# Fitting an antibody to the small subunit of a nitrite reductase

A binder that buries a mixed surface must cover its greasy side chains while replacing the hydrogen bonds that its polar groups made with water. The small subunit of nitrite reductase (NADH) from Actinomycetes posed this problem at a site where strands bearing valine, leucine and tyrosine adjoined loops containing histidine, glycine, serine and glutamate.

Target sequence: MSVLEQSTAAGVRAWTVGRVEDVPLGEGRAFVAGETPVAVFRLRDGSLHATQAACPHAGGPLADGQTDASVLVCPLHLYAFRWRDGGCTSSELTLRTYPVRDVDDALVVDL

Starting antibody Fv, heavy-chain and light-chain variable domains: VH: EVQLVESGGGLVQPGGSLRLSCAASGFTLSKFIIHWVRQAPGKGLEWVAATNVDVTVSTYADSVKGRFTISADTSKNTAYLQMNSLRAEDTAVYYCARDSGGYPPIIAYWGQGTLVTVSS VL: DIQMTQSPSSLSASVGDRVTITCRASQSIYNALAWYQQKPGKAPKLLIYSASTLQSGVPSRFSGSRSGTDFTLTISSLQPEDFATYYCQQDYRPYTFGQGTKVEIK

Predicted starting complex, target first:
Amino acid sequence: MSVLEQSTAAGVRAWTVGRVEDVPLGEGRAFVAGETPVAVFRLRDGSLHATQAACPHAGGPLADGQTDASVLVCPLHLYAFRWRDGGCTSSELTLRTYPVRDVDDALVVDL
Amino acid sequence: EVQLVESGGGLVQPGGSLRLSCAASGFTLSKFIIHWVRQAPGKGLEWVAATNVDVTVSTYADSVKGRFTISADTSKNTAYLQMNSLRAEDTAVYYCARDSGGYPPIIAYWGQGTLVTVSS
Amino acid sequence: DIQMTQSPSSLSASVGDRVTITCRASQSIYNALAWYQQKPGKAPKLLIYSASTLQSGVPSRFSGSRSGTDFTLTISSLQPEDFATYYCQQDYRPYTFGQGTKVEIK
Repeated sequence: MSVLEQSTAAGVRAWTVGRVEDVPLGEGRAFVAGETPVAVFRLRDGSLHATQAACPHAGGPLADGQTDASVLVCPLHLYAFRWRDGGCTSSELTLRTYPVRDVDDALVVDL
Repeated sequence: EVQLVESGGGLVQPGGSLRLSCAASGFTLSKFIIHWVRQAPGKGLEWVAATNVDVTVSTYADSVKGRFTISADTSKNTAYLQMNSLRAEDTAVYYCARDSGGYPPIIAYWGQGTLVTVSS
Repeated sequence: DIQMTQSPSSLSASVGDRVTITCRASQSIYNALAWYQQKPGKAPKLLIYSASTLQSGVPSRFSGSRSGTDFTLTISSLQPEDFATYYCQQDYRPYTFGQGTKVEIK
């Protein structure tokens, strides 16, 4: 039995990228899911969100961005992306987001 | 027509405070990134600060961090720059500017500027 | 911080001359560079963005180019209204202006 890698429907794979405790409340951290850089955020209410690591605008480090319940703000040029749909509040840019779960304190990202 | 009109400049002593206003018309302030850029007399341009008004997130140049604060009143479509602990080197014309509203993030529309003089 | 070094700091040229102004970034900024024109007592005006894309309404005698971290603004045939100071500005991390190049027409 292998727990290193699990396929989900439609070819999406589950990746264990780190531990929940690696991401302080209200902050984000960068990880690698397979070969894909991702950012994982832990909001004040404890919810988890995962995104592409680099801002779609100019590659800003999204893991360093400010968050609230509704948005992630890239620290470089301040574009805000909604958690709900990845849409930017001030442009047509979109942010790739990924499902993320807490599995026994492990961060599991589907991509 | 996109317009930005700065006001509130004047003479102030070192250590003093001043609040600049940037009245916007022709666009909704909260849909764009608003910048402050300054230019000391006879000198070049220096970016000072920016804000995403909708989400109330701001970033500042190191030279003003901790002393300057951006705020906005969306009901008046107006942004503000609160300047505290002013120094002689803060003497400049202060421009309010708006980004292009998309990609790339150009500082595209500029106001006329307001002069701040910090002198004893 | 990404430093933008412009050269020359000033120049004099005649109407009709080809003028080049250079700007060097202290690190790679890809094509994230804008050029501005500023006339005395006026706000800056955007000329070029993304290193080489001409802003709407800007005369075609203005052009921009990039070679690595070196950027060039060219005015192919200087006109009397081009007397101004020109600034480059990087928008990669997040914003830094060059110190400016004053163009005087003789």

Residues were numbered sequentially along each chain. All structures and outcomes here were computed, and none was measured experimentally. Each mutant was made from, and compared with, the best design so far, called the template. The first template had no reliable binding pose.

## Mutant 1

Heavy-chain Val55→Ala and Tyr103→Phe, with light-chain Pro94→Gly, were predicted to impair binding. They trimmed CDR-H2, removed a hydroxyl from CDR-H3 and loosened CDR-L3. Neither design docked convincingly, so contacts could not explain the decline.

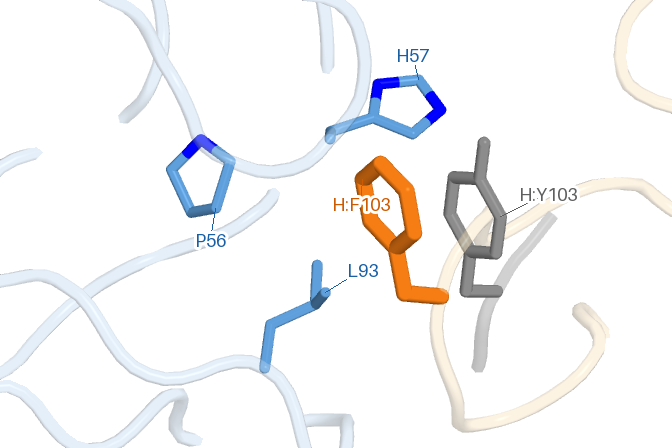
Heavy-chain Tyr103→Phe is shown with target Pro56, His57 and Leu93, with the old side chain gray, the new one orange and target residues blue. In every panel, a dashed line is a polar contact in that particular model; the text counts only contacts that most of the models share.

## Mutant 2

With heavy-chain Ala50→Lys and Val55→Asp and light-chain Tyr95→Asp, computed binding went down. Three neutral side chains became charged, and charges are costly to bury without partners, but no dependable pose was available to test that explanation.

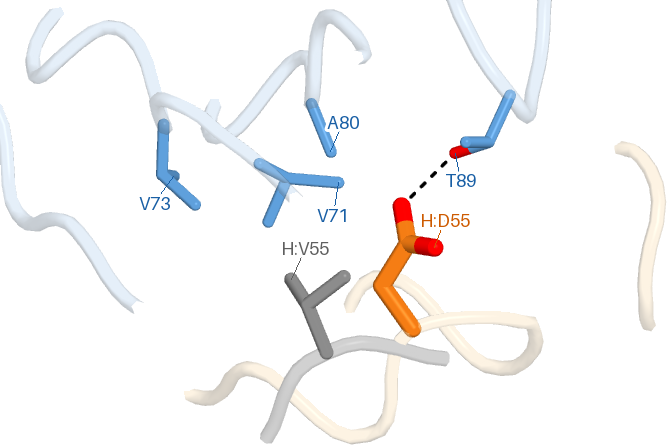
Heavy-chain Val55→Asp is shown with target Val71, Val73, Ala80 and Thr89.

## Mutant 3

Heavy-chain Ala50→Trp, combined with light-chain Arg93→His and Pro94→Leu, gave an expected weaker binder. Adding bulk to CDR-H2 while altering the charge and rigidity of CDR-L3 left the docking uncertain.

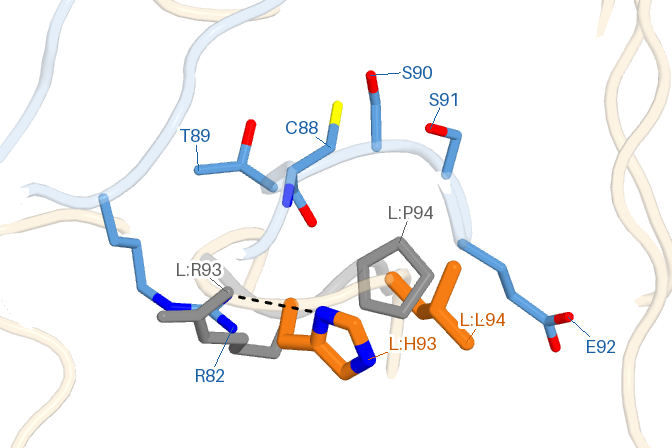
Light-chain Arg93→His and Pro94→Leu appear with target Arg82 and Cys88 through Glu92, the old binder overlaid on the new pose.

## Mutant 4

The mutant carrying heavy-chain Ser58→Thr and Gly101→Leu and light-chain Tyr95→Leu was less likely to bind, by the model. Its two new leucines offered hydrophobic surface in CDR-H3 and CDR-L3, but no trustworthy interface emerged.

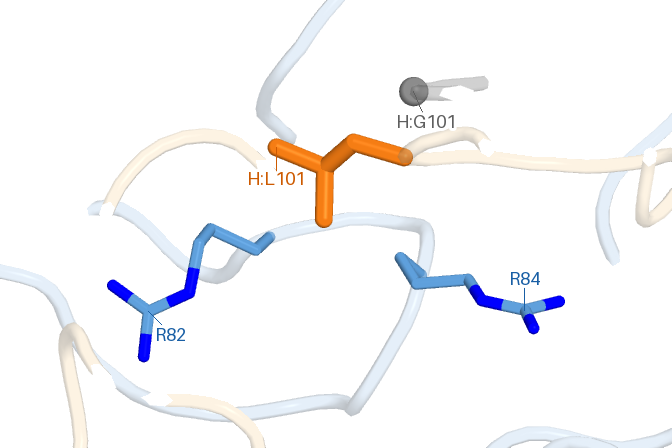
Heavy-chain Gly101→Leu appears with target Arg82 and Arg84, the old binder overlaid on the new pose.

## Mutant 5

Heavy-chain Asn52→Phe alone was predicted to bind worse. An aromatic ring replaced a CDR-H2 amide able to donate and accept hydrogen bonds. Without a settled pose, the cause remained unclear.

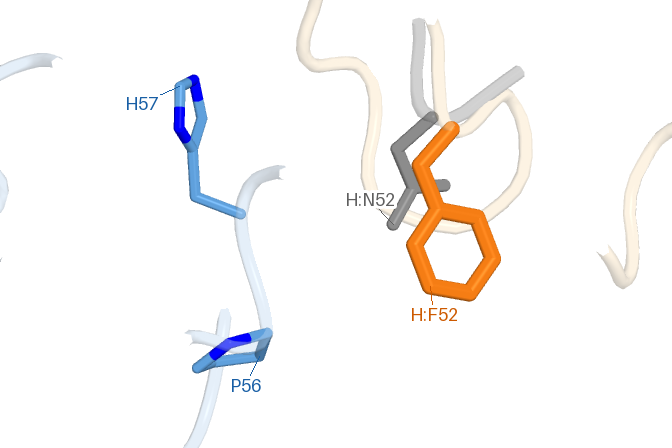
Heavy-chain Asn52→Phe appears with target Pro56 and His57, the old binder overlaid on the new pose.

## Mutant 6

The single substitution heavy-chain Val55→Leu lowered computed binding. A slightly longer aliphatic side chain in CDR-H2 was not enough to define a pose.

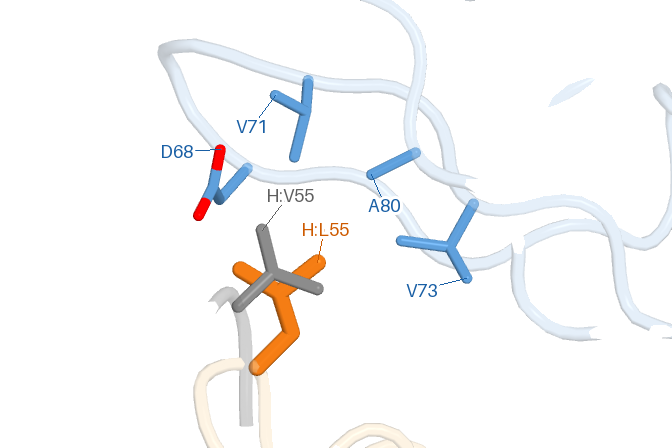
Heavy-chain Val55→Leu is shown with target Asp68, Val71, Val73 and Ala80.

## Mutant 7

Heavy-chain Ile33→Leu and Val57→Ala, with light-chain Pro94→Ala, were predicted to impair binding. These modest changes to CDR-H1, CDR-H2 and CDR-L3 yielded no reliable contacts to interpret, and the starting antibody remained the template.

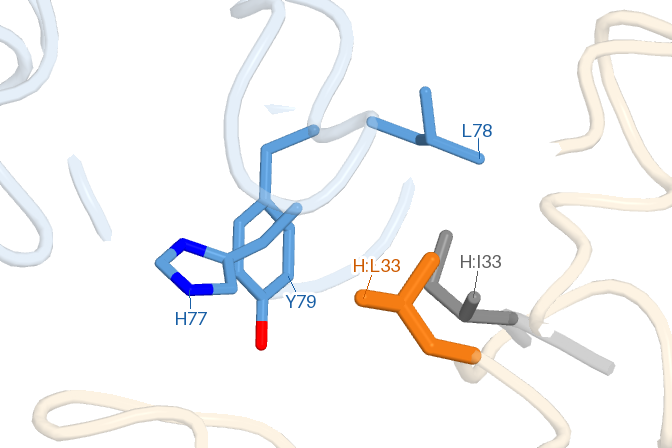
Heavy-chain Ile33→Leu is shown with target His77, Leu78 and Tyr79.

## Mutant 8

Heavy-chain Val55→Tyr, Asp99→Ile and Gly102→Lys made the antibody more likely to bind, by the model. A credible pose appeared, with Tyr55 lying against target Val71, Val73, Ala80 and Thr89. In CDR-H3, Ile99 met target Tyr79 and Ser90, and Lys102 rested on target Glu92.

A broad ring plausibly suited the patch of small, mostly nonpolar side chains, and isoleucine is easier to bury than aspartate. No substitution could be credited alone, and all three entered the template.

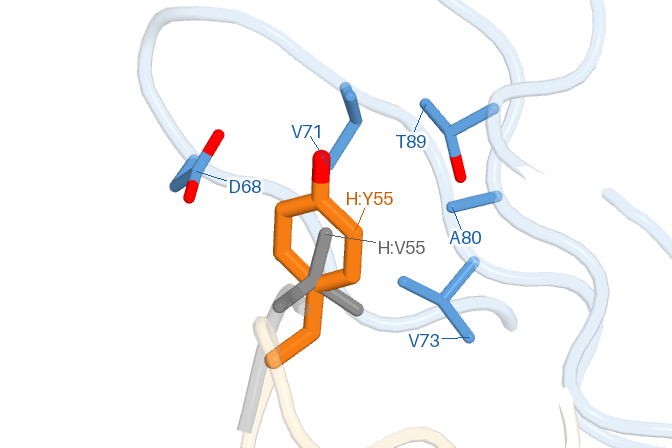
Heavy-chain Val55→Tyr is shown with target Asp68, Val71, Val73, Ala80 and Thr89.

## Mutant 9

With heavy-chain Ile33→Leu and Thr59→Pro and light-chain Tyr95→Phe, computed binding fell sharply. In the template, Ile33 had touched target Leu78 and Tyr79, Thr59 had touched Leu78, and Tyr95 had leaned on target His77. The mutant lost its defined pose, perhaps because three neighbouring contacts were disturbed at once.

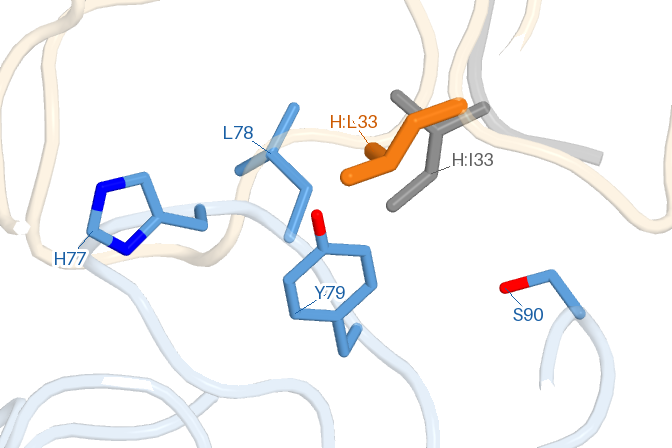
Heavy-chain Ile33→Leu appears with target His77, Leu78, Tyr79 and Ser90, the mutant overlaid on the template's pose.

## Mutant 10

Heavy-chain Tyr103→Arg was predicted to improve binding greatly. Tyrosine had contacted target Leu93, whereas arginine lay against target Glu92, and heavy-chain Gly101 gained a backbone-to-backbone hydrogen bond with that glutamate. Elsewhere in the heavy chain, Ile99 lost its packing on target Tyr79, Pro105 its backbone hydrogen bond to Tyr79, and Lys102 its close contact with Glu92.

A positive side chain beside an acidic one, together with the new backbone pairing, probably outweighed those losses. Arg103 was carried forward.

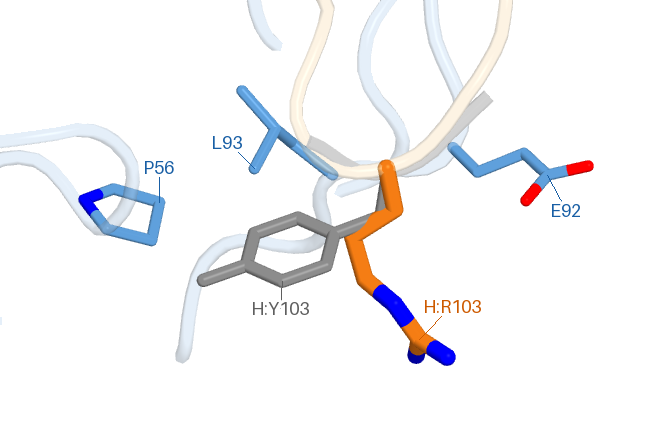
Heavy-chain Tyr103→Arg is shown with target Pro56, Glu92 and Leu93.

## Mutant 11

Heavy-chain Tyr55→Phe, Ser100→Ala and Pro105→Arg produced a much weaker expected binder. Tyr55 had covered its nonpolar patch and bonded through its backbone to target Gln66, while Ser100 had no steady partner. Pro105 had nestled among target His57, Tyr79, Ser91 and Leu93. Replacing that compact ring with a long, charged chain was a plausible, though unisolated, reason that the pose became unreliable.

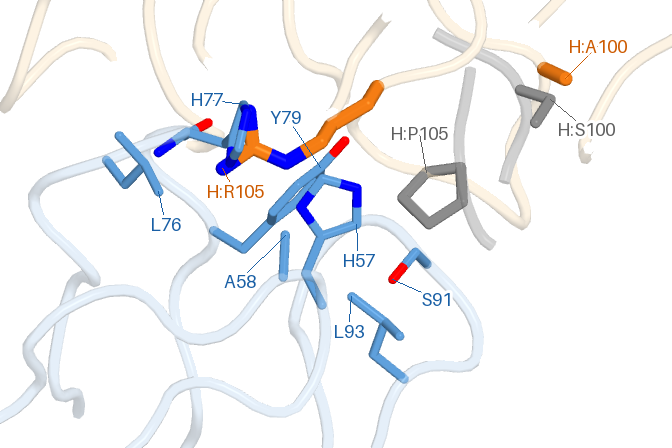
Heavy-chain Pro105→Arg and Ser100→Ala appear with target residues including His57, Tyr79, Ser91 and Leu93, the mutant overlaid on the template's pose.

## Mutant 12

Computed binding went up with heavy-chain Val57→Ala and Lys102→Gly and light-chain Asp91→Glu. Ala57 largely gave up valine's packing on target Val73 and Leu78. Lys102 had only grazed target Ser91 and Glu92, whereas the restored glycine paired its backbone with that of Glu92. Glu91 kept aspartate's backbone hydrogen bond to target His77 and also reached target His57.

Glycine's flexibility and glutamate's extra methylene may both have helped. The three substitutions passed into the template together.

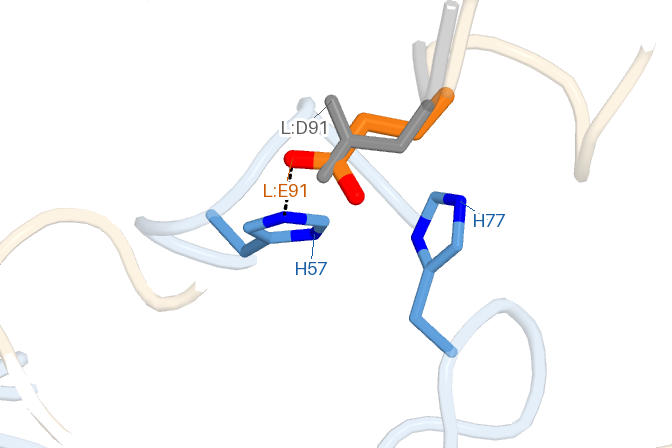
Light-chain Asp91→Glu is shown with target His57 and His77.

## Mutant 13

The combination of heavy-chain Ala57→Pro, Ile99→Val and Gly101→Trp was predicted to bind far worse. Pro57 pressed on target Leu78, which alanine had only brushed, while Val99 loosened isoleucine's contact with target Ser90. Trp101 spread across target Thr89 through Glu92 but lacked glycine's backbone bond to Glu92. Added packing apparently could not compensate for a poorer CDR-H3 fit.

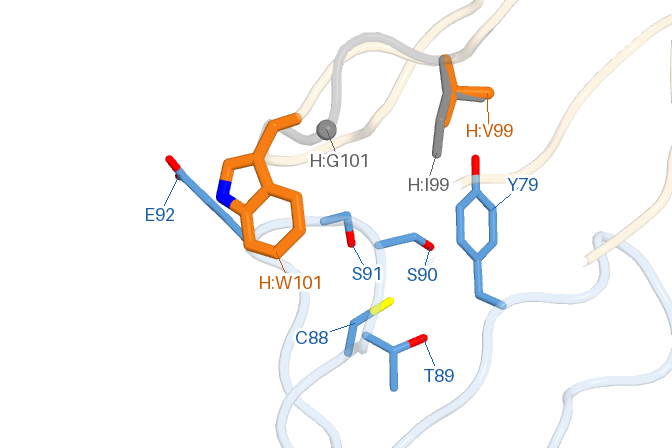
Heavy-chain Gly101→Trp and Ile99→Val are shown with target Tyr79 and Cys88 through Glu92.

## Mutant 14

Heavy-chain Tyr55→Ser and Gly101→Leu, with light-chain Tyr92→Phe, left the antibody far less likely to bind, by the model. No credible pose survived. Serine was probably too small to cover target Val71, Val73 and Ala80, and leucine may have hindered the backbone pairing with target Glu92. Tyr92, which had contacted target Ala58, lost only a hydroxyl.

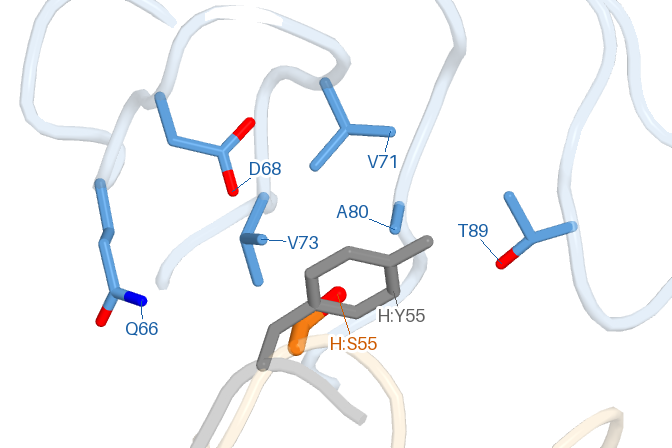
Heavy-chain Tyr55→Ser is shown with target Gln66, Asp68, Val71, Val73, Ala80 and Thr89.

## Mutant 15

Heavy-chain Ile33→Tyr and Ala57→Gly and light-chain Tyr95→His were predicted to impair binding severely. The docking became uncertain. Tyrosine may have crowded target Leu78 and Tyr79 where isoleucine had fitted, and histidine offered target His77 a smaller ring, while Ala57 had little contact to lose. Ile33 and Tyr95 had also changed together in mutant 9, so their roles remained entangled.

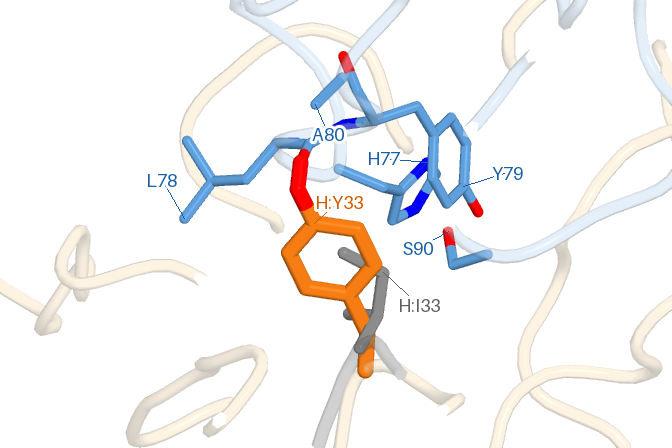
Heavy-chain Ile33→Tyr is shown with target His77, Leu78, Tyr79, Ala80 and Ser90.

## Mutant 16

With heavy-chain Ile99→Tyr and Gly102→Arg and light-chain Arg93→His, computed binding dropped steeply. Arg93 had hydrogen-bonded to the backbone of target Ala58 and Gly59 and lain against target Leu76, a reach that histidine probably could not match. The larger CDR-H3 side chains may also have disrupted the contacts with target Ser90 and Glu92. No dependable pose remained to separate these effects.

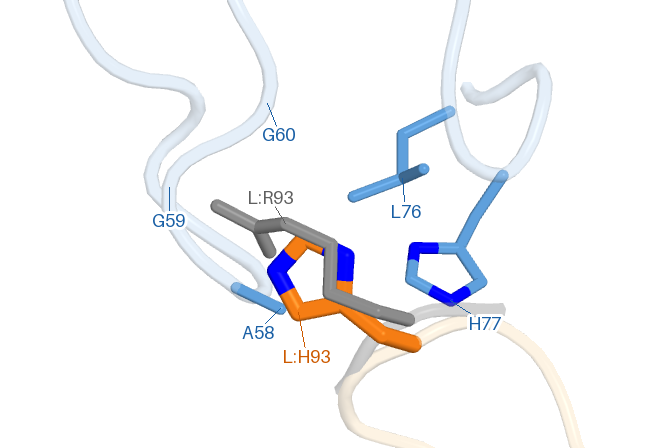
Light-chain Arg93→His is shown with target Ala58, Gly59, Gly60, Leu76 and His77.

## Mutant 17

The reversion heavy-chain Arg103→Tyr was expected to give a weaker binder. Tyrosine touched both target Glu92 and Leu93, whereas arginine had touched only Glu92. Together with mutant 10, this suggested that complementary charge mattered more here than broader packing.

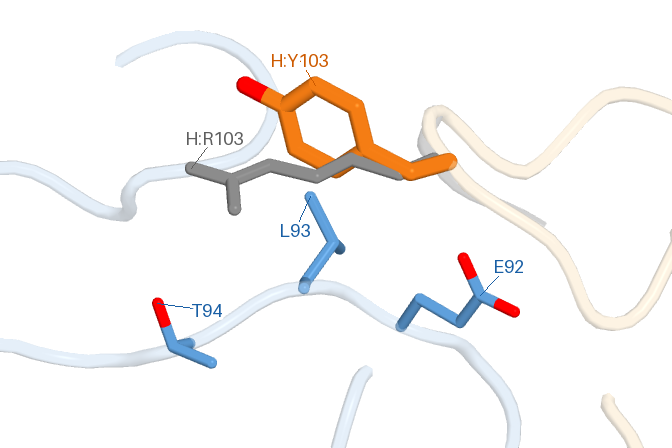
Heavy-chain Arg103→Tyr is shown with target Glu92, Leu93 and Thr94.

## Mutant 18

Heavy-chain Lys31→His and Thr56→His, with light-chain Tyr95→Asn, left predicted binding essentially unchanged. Before and after, position 31 merely skimmed target Thr89 and Ser90, and position 56 target Gln66. Asn95 gave up most of tyrosine's contact with target His77, while heavy-chain Ile99 regained packing on target Tyr79. The ring at position 95 therefore seemed dispensable in this setting, and the template was retained.

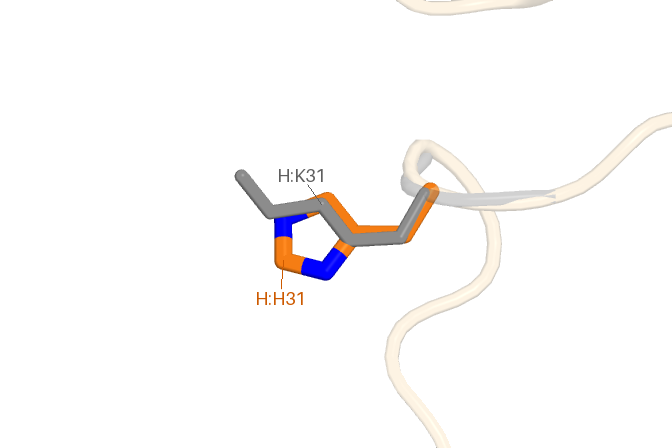
Heavy-chain Lys31→His is shown with no target residue close enough to draw.

## What the target wanted from a binder

Mutant 12 was the best design, with a confidently modelled interface and far better predicted binding than the start. It carried heavy-chain Val55→Tyr, Val57→Ala, Asp99→Ile and Tyr103→Arg, and light-chain Asp91→Glu.

Final sequence: VH: EVQLVESGGGLVQPGGSLRLSCAASGFTLSKFIIHWVRQAPGKGLEWVAATNVDYTASTYADSVKGRFTISADTSKNTAYLQMNSLRAEDTAVYYCARISGGRPPIIAYWGQGTLVTVSS VL: DIQMTQSPSSLSASVGDRVTITCRASQSIYNALAWYQQKPGKAPKLLIYSASTLQSGVPSRFSGSRSGTDFTLTISSLQPEDFATYYCQQEYRPYTFGQGTKVEIK

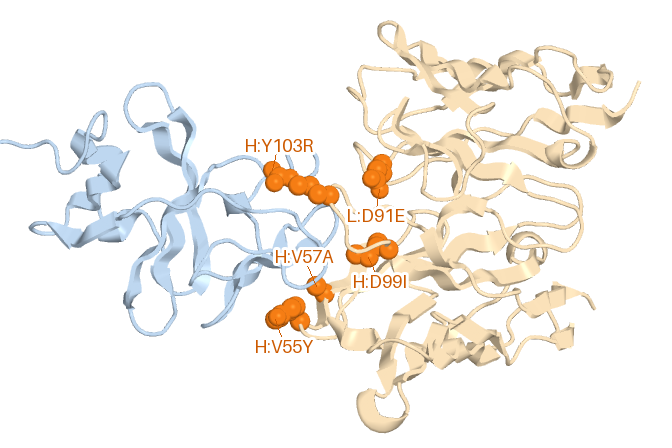
The whole final complex is shown with the target pale blue, the binder pale orange and side chains differing from the start as orange spheres.

In the heavy chain, the predictions favored Tyr55 over the target's Val71, Val73 and Ala80 patch. Target Leu78 was held by heavy-chain Ile33 and Thr59, with the amide of Asn52 bonding to its backbone. CDR-H3 did best with Ile99 against target Ser90, compact Pro105 beside target His57 and Tyr79, and Gly101 and Gly102 pairing with the backbone of target Glu92. Positively charged Arg103 beside that glutamate had the clearest support, having been tested alone in both directions.

In the light chain, the favored design used the long side chains of Glu91 and Arg93 to reach the target loop from His57 to Gly59. Tyr92 met target Ala58, and the backbones of Glu91 and Pro94 bonded to target His77.

Although they rested on combined substitutions, the predictions argued against bulk at heavy-chain positions 33, 101, 102 and 105, and against shortening heavy-chain Tyr55 or light-chain Arg93. Overall, they favored a close fit, backbone hydrogen bonds and complementary charge over simply adding contact surface.